The target is a DUF306 domain-containing protein from Actinosynnema: MPRPAAMTRLLLLAFLLTACGHAPASEPPPPRGAFTATAATSQGEPRPFAPGTEVRATFTDDGRLVVHGGCNTLSGQVDAGGGELTLTEPSTTEMACDDPRTEQDRFLTALLTATPTWRLDGDTLHLTTQDAGLTLTRD

The starting binder is a nanobody (VHH): QVQLQESGGGLVQPGGSLRLSCAASGSYFDILLMGWYRQPPGKQREWVATINSGGRTTYADSVKGRFAISRDNAKNTVYLQMNDLKPEDTAVYYCNALTARGSSWGQGTQVTVSS

The site spans strands bearing target Leu74 and Thr86, a loop from Glu89 to Glu94, and a helical face bearing Asp105, Arg106, Thr109 and Thr113. The binder's CDR1 lies against the helix, CDR2 meets target Thr113 to Thr115, and CDR3 reaches both helix and loop, while framework residues engage the target around Glu89.

All structures and binding outcomes here are computed, not measured. Numbering is sequential along each chain rather than by an antibody scheme. Each design alters the parent, the most favorable binder up to that point.

## Design 1: S103N

Under S103N, predicted affinity hardly moves. In CDR3, Asn103 hydrogen-bonds to the backbone of target Pro90, which serine only grazes. However, the salt bridge from binder Arg45 to target Glu89 disappears, possibly offsetting the gain. The parent stays.

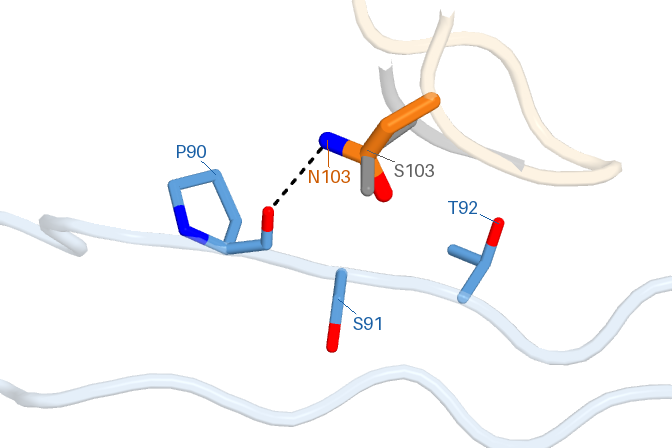
S103N beside target Pro90, Ser91 and Thr92, with the old side chain gray, the new one orange and target residues blue. Dashes in these pictures mark polar contacts in a single prediction; the description keeps to bonds found in a majority of the models.

## Design 2: L33W, N52L, A100Q

The L33W, N52L, A100Q variant is predicted to lose much of its affinity. It cannot be placed reliably on the target. In the parent, Leu33 and Asn52 meet target Thr113, and Ala100 lies against target Asp105 and Arg106. Larger side chains may crowd this helix, and leucine cannot make asparagine's hydrogen bond. The swaps are dropped.

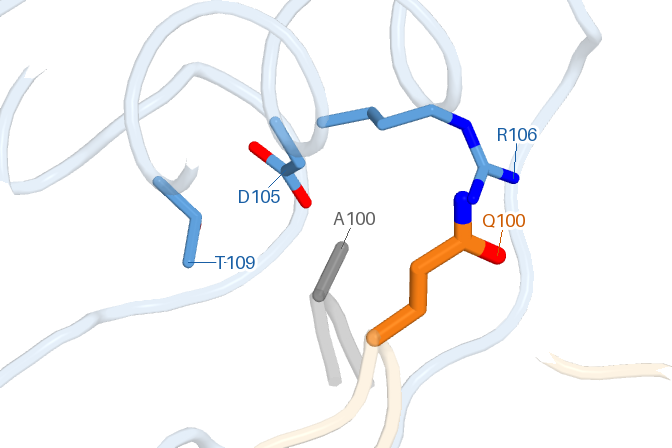
A100Q, laid onto the parent's pose, beside target Asp105, Arg106 and Thr109.

## Design 3: F29S, L33V, T58I

After F29S, L33V and T58I, the binder likely binds tighter in the model. In CDR2, Ile58 settles against target Thr86, which threonine only brushes. The smaller Val33 still reaches target Thr113, and Ser29 replaces a phenylalanine with no lasting contact. Better nonpolar packing on the strand may help, though no swap is isolated. This becomes the parent.

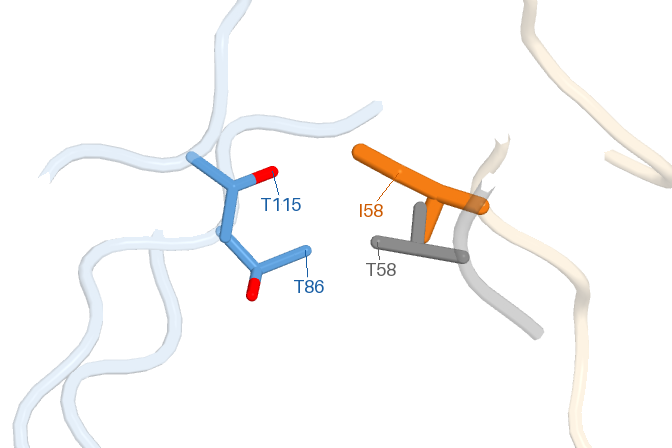
T58I beside target Thr86 and Thr115.

## Design 4: T99R, G102L

Applied to the parent, T99R with G102L strongly disfavors predicted binding. No dependable pose emerges. The parent's Thr99 and Gly102 both hydrogen-bond to target Thr92 through their backbones, a close approach that bulky side chains could obstruct. Neither swap is kept.

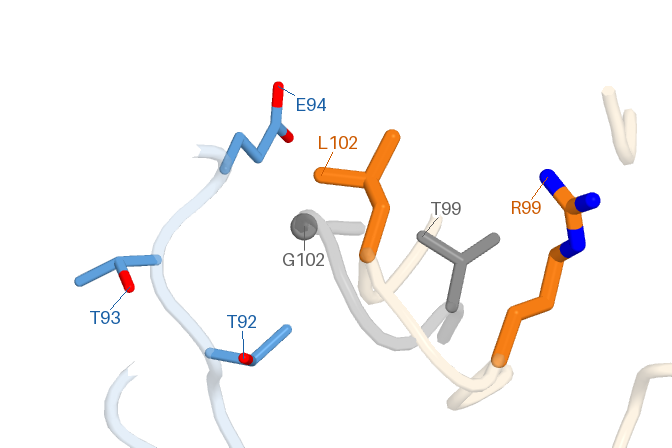
G102L and T99R beside target Thr92, Thr93 and Glu94.

## Design 5: R56S, R101L, G102R

For R56S, R101L and G102R, the model expects binding to fall sharply. Ser56 gives up arginine's salt bridge to target Glu84, and Leu101 trades contact with target Ala96 for glancing touches. Arg102 reaches target Glu94, but the pose shifts and both backbone bonds to target Thr92 vanish. The parent stands.

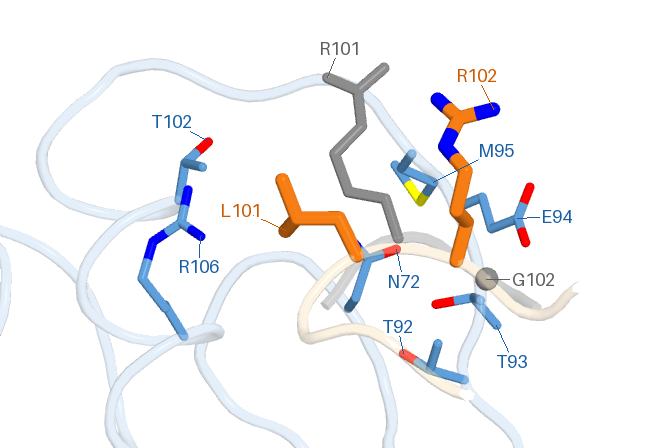
R101L and G102R near target Thr92 to Met95 and Arg106.

## Design 6: L32M, N52H

Calculations indicate that L32M with N52H strongly disfavors complex formation. Met32 keeps leucine's contacts and adds target Ala110, while His52 rests more firmly on target Ala114 than asparagine does. Yet CDR3 loses contacts with target Thr92 and Ala96, so the added bulk may disturb the fit elsewhere. Both swaps are discarded.

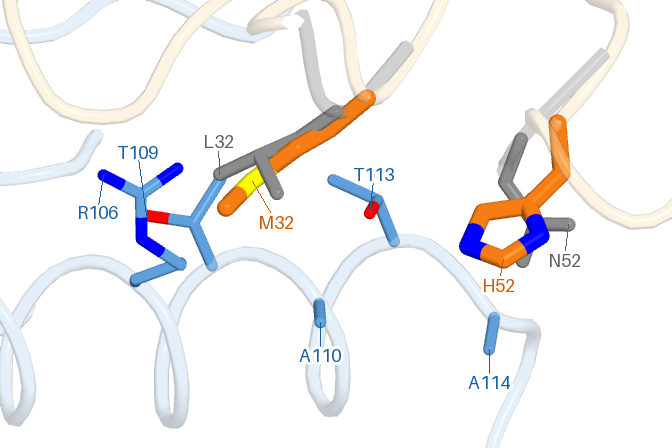
L32M and N52H beside target Arg106, Thr109, Ala110, Thr113 and Ala114.

## Design 7: N52Y, A100S

Under N52Y and A100S, predicted affinity drops steeply. The binding pose is uncertain. Tyrosine may not fit where binder Asn52 skims target Thr113 and Ala114, although the hydroxyl added at binder position 100, beside the helix, could also matter. The parent remains.

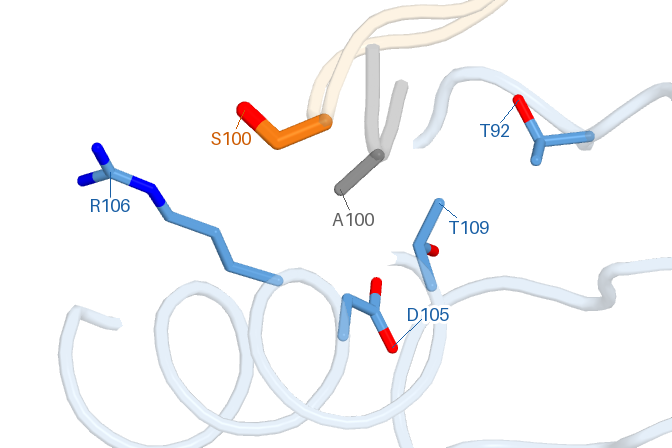
A100S beside target Thr92, Asp105, Arg106 and Thr109.

## Design 8: R56N, L98I, A100G

The R56N, L98I, A100G variant is expected to lose considerable affinity. No trustworthy complex is found. The swaps remove the charge facing target Glu84, reshape the side chain on target Pro90 and Ser91, and delete the methyl against the helix. Any could contribute, and none is retained.

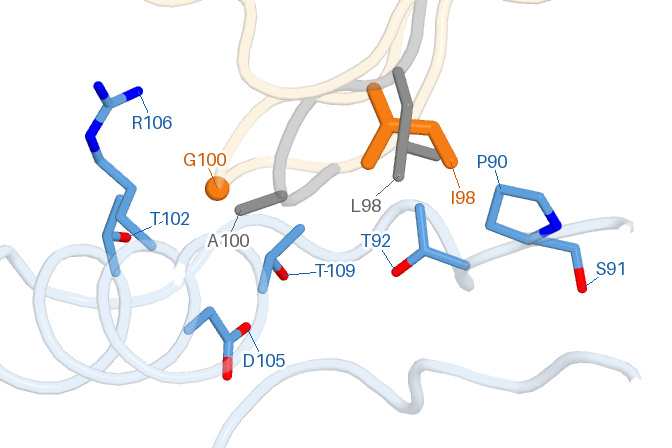
L98I and A100G near target Pro90 to Thr92, Asp105, Arg106 and Thr109.

## Design 9: L98F

After L98F, the binder is predicted to bind tighter. The parent's Leu98 lies on target Pro90 and Ser91, whereas Phe98 also reaches target Leu74, Thr92, Thr109 and Thr113. The flat ring appears to fill a hollow between loop and helix, lined with nonpolar groups that include threonine methyls. Binder Trp47 and Thr50 also gain hydrogen bonds to the backbone of target Thr88. This is the new parent.

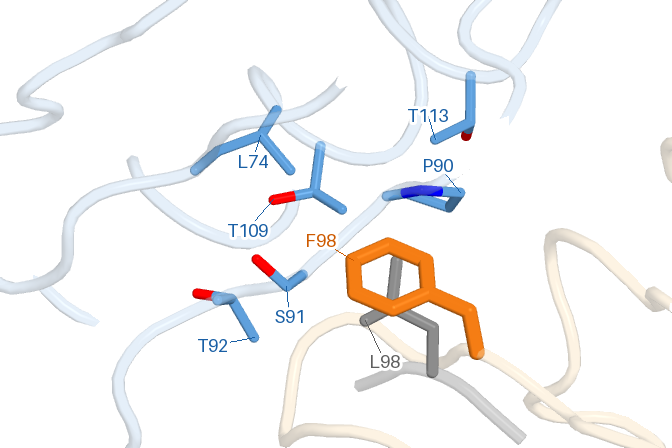
L98F among target Leu74, Pro90, Ser91, Thr92, Thr109 and Thr113.

## Design 10: I58N, F98L

Applied to the parent, I58N with F98L heavily disfavors modelled binding. Leu98 holds the target loop but loses Leu74, Thr109 and Thr113, while Asn58 meets target Thr86 in place of Asp79 and Thr88. A regained salt bridge from binder Asp30 to target Arg106 apparently cannot compensate. The parent is unchanged.

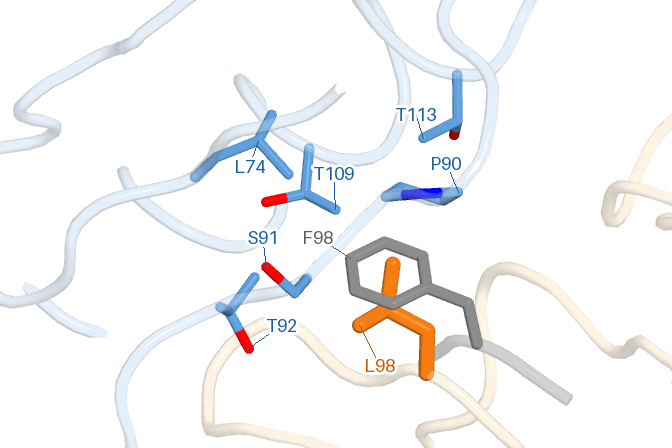
F98L among target Leu74, Pro90 to Thr92, Thr109 and Thr113.

## Design 11: A100N, S103N

For A100N and S103N, the model expects binding to rise. Asn103 again bonds to the backbone of target Pro90, while Asn100 keeps alanine's contact with target Arg106 but not Thr109. The bonds to target Thr88 are lost, so contacts explain the gain only partly. S103N is neutral on the starting binder, and the benefit may depend on the pairing or on intervening swaps. Both pass into the new parent.

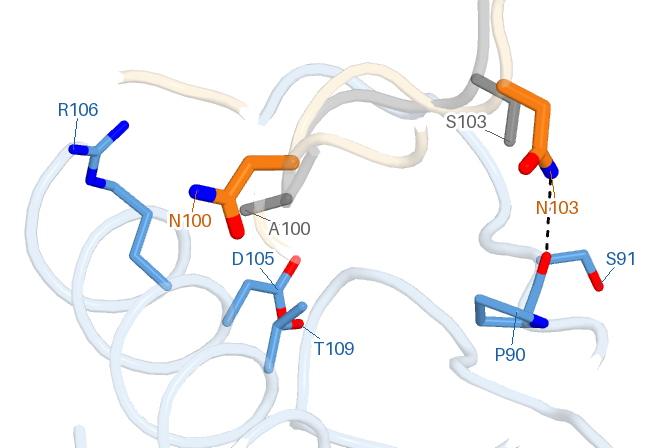
A100N and S103N beside target Pro90, Ser91, Asp105, Arg106 and Thr109.

## Design 12: R56N, N100G, N103S

Calculations indicate that R56N, N100G and N103S together disfavor complex formation. Asn56 still meets target Thr115 but cannot form the salt bridge to Glu84. Gly100 leaves target Arg106, and Ser103 loses the bond to target Pro90. Restored bonds to target Thr88 seem insufficient to compensate, and the parent stays.

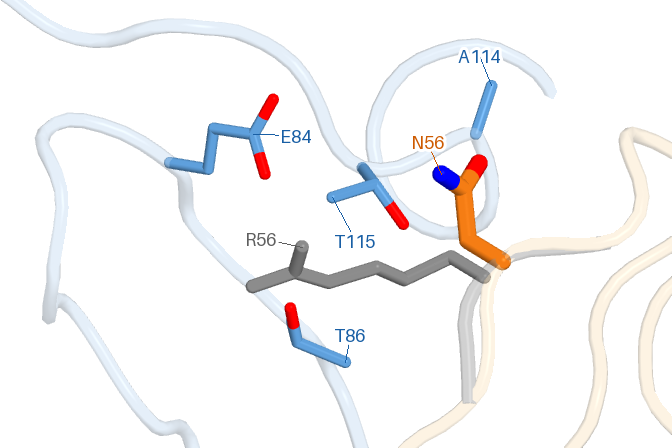
R56N beside target Glu84, Thr86, Ala114 and Thr115.

## Design 13: L32G

Under L32G, predicted affinity falls a long way. This is hard to read from the contacts, since binder Leu32 only skims target Thr109 and Thr113. Binder Phe98 does lose target Thr109, so leucine may support the ring or steady CDR1, which glycine would loosen. Leucine is kept.

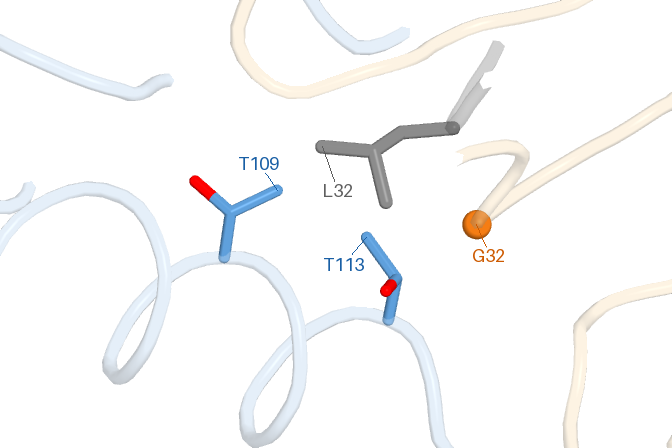
L32G beside target Thr109 and Thr113.

## Design 14: R56N, F98L, N100G

The R56N, F98L, N100G variant is predicted to lose a great deal of affinity. Asn56 and Gly100 make no lasting contact, releasing target Glu84 and Arg106, and Leu98 no longer spans loop and helix. The fall exceeds that of design 12, consistent with the ring's importance. The parent stands.

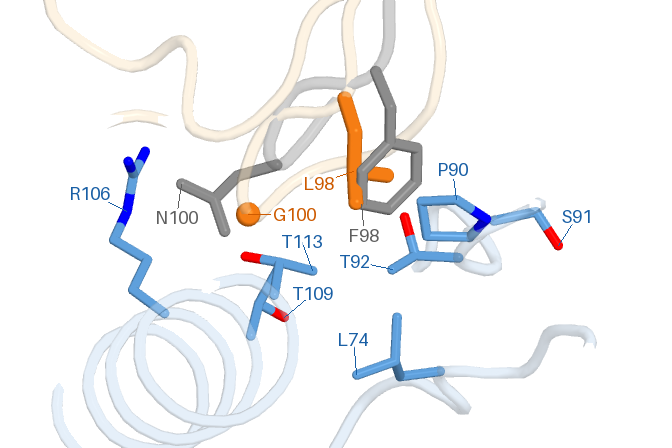
F98L and N100G near target Leu74, Pro90 to Thr92, Arg106, Thr109 and Thr113.

## Design 15: R56Y, F98I, T99S

After R56Y, F98I and T99S, the binder likely binds far more loosely in the model. Its placement is unresolved. Tyr56 has no charge to offer target Glu84, and Ile98 probably cannot fill the ring's space, while binder Thr99 has only a faint contact with target Thr92 to lose. All three swaps are dropped.

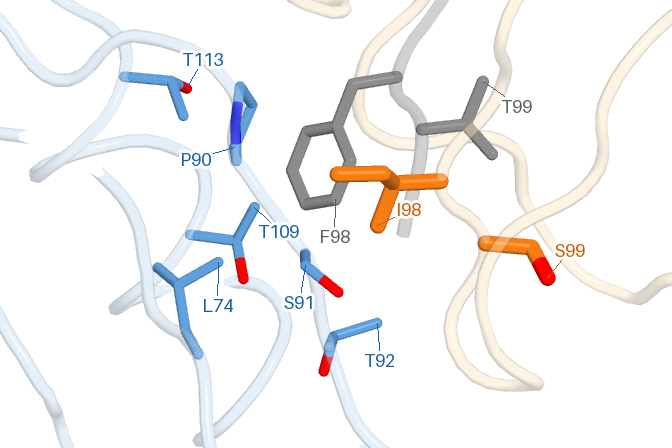
F98I and T99S near target Leu74, Pro90 to Thr92, Thr109 and Thr113.

## Design 16: V33G, R56K

Applied to the parent, V33G with R56K strongly disfavors predicted binding. Lys56 preserves arginine's contacts with target Glu84 and Thr115, but Gly33 abandons target Pro90 and Thr113. A gap left by valine is the likelier cause, though the swaps are not separated. Neither is adopted.

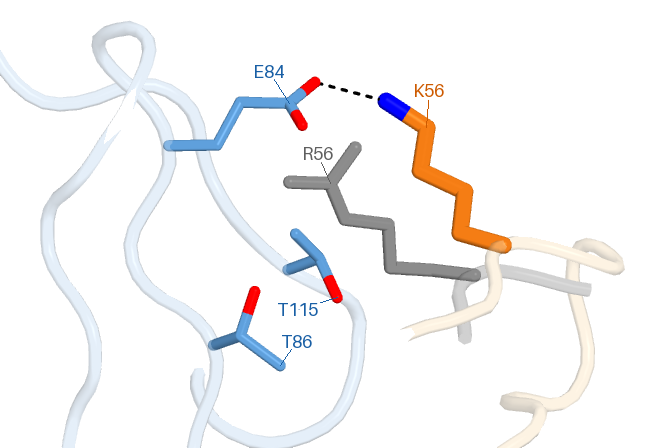
R56K beside target Glu84, Thr86 and Thr115.

## Design 17: R56P, F98L, G102P

For R56P, F98L and G102P, the model expects binding to fall steeply. The binder takes a different pose, with Pro56 on target Thr58 rather than Glu84, Leu98 displaced toward target Thr73 and Ser75, and Pro102 out of contact. Prolines constrain the backbone and may reshape both CDRs just as the ring and charge are removed. The parent remains.

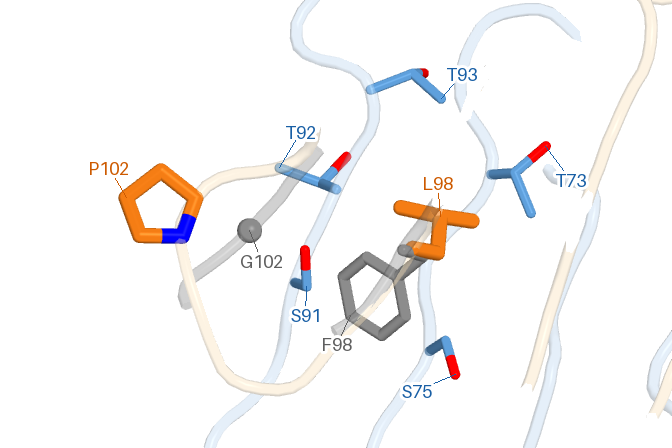
F98L and G102P, with the parent laid onto the new pose, near target Thr73, Ser75 and Ser91 to Thr93.

## Design 18: F98Y

Calculations indicate that F98Y strongly disfavors complex formation. Tyr98 keeps all of phenylalanine's partners except target Leu74. The added hydroxyl may be too polar or too long for this nonpolar hollow, and renewed bonds to target Thr88 do not rescue it. Phenylalanine stays.

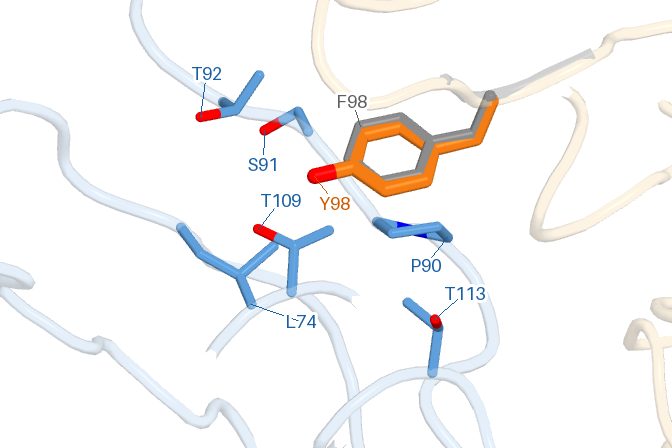
F98Y among target Leu74, Pro90 to Thr92, Thr109 and Thr113.

## What the target wants

Design 11 is the best overall, carrying F29S, L33V, T58I, L98F, A100N and S103N. Its interface is modelled with confidence, and its predicted binding is far better than the starting binder's.

Its sequence is: QVQLQESGGGLVQPGGSLRLSCAASGSYSDILVMGWYRQPPGKQREWVATINSGGRTIYADSVKGRFAISRDNAKNTVYLQMNDLKPEDTAVYYCNAFTNRGNSWGQGTQVTVSS

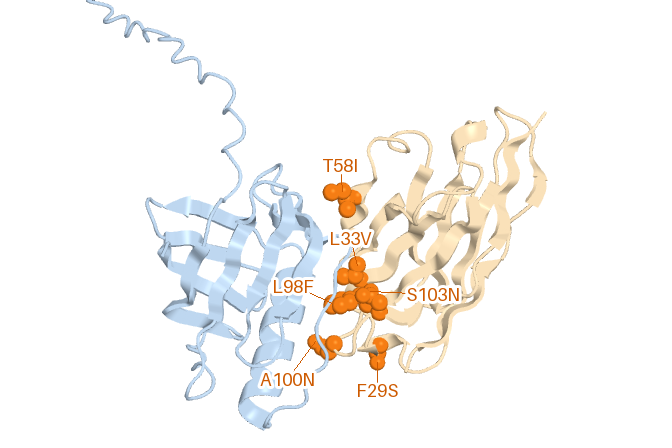
The final complex, with the target pale blue, the binder pale orange and side chains that differ from the start as orange spheres.

The predictions most clearly favor phenylalanine at binder position 98, reaching target Leu74 between loop and helix. Nonpolar side chains support it: binder Val33 on target Pro90 and Thr113, binder Ile58 on the strands, and binder Leu32 despite its light contact. Framework Tyr37 and Trp47 cover target Glu89.

Around this core, the predictions favor a positive charge at binder position 56 facing target Glu84, and compact polar side chains elsewhere. Binder Asn52 bonds to target Thr113 and Thr115, Asn100 rests on target Arg106, and Asn103 bonds to the backbone of target Pro90. These preferences rest mostly on combined swaps and are less certain.

The predictions argue against tyrosine or leucine at binder position 98 and glycine at 32. With less certainty, they also disfavor glycine at 33 or 100, bulk at 52, and larger residues in place of Gly102.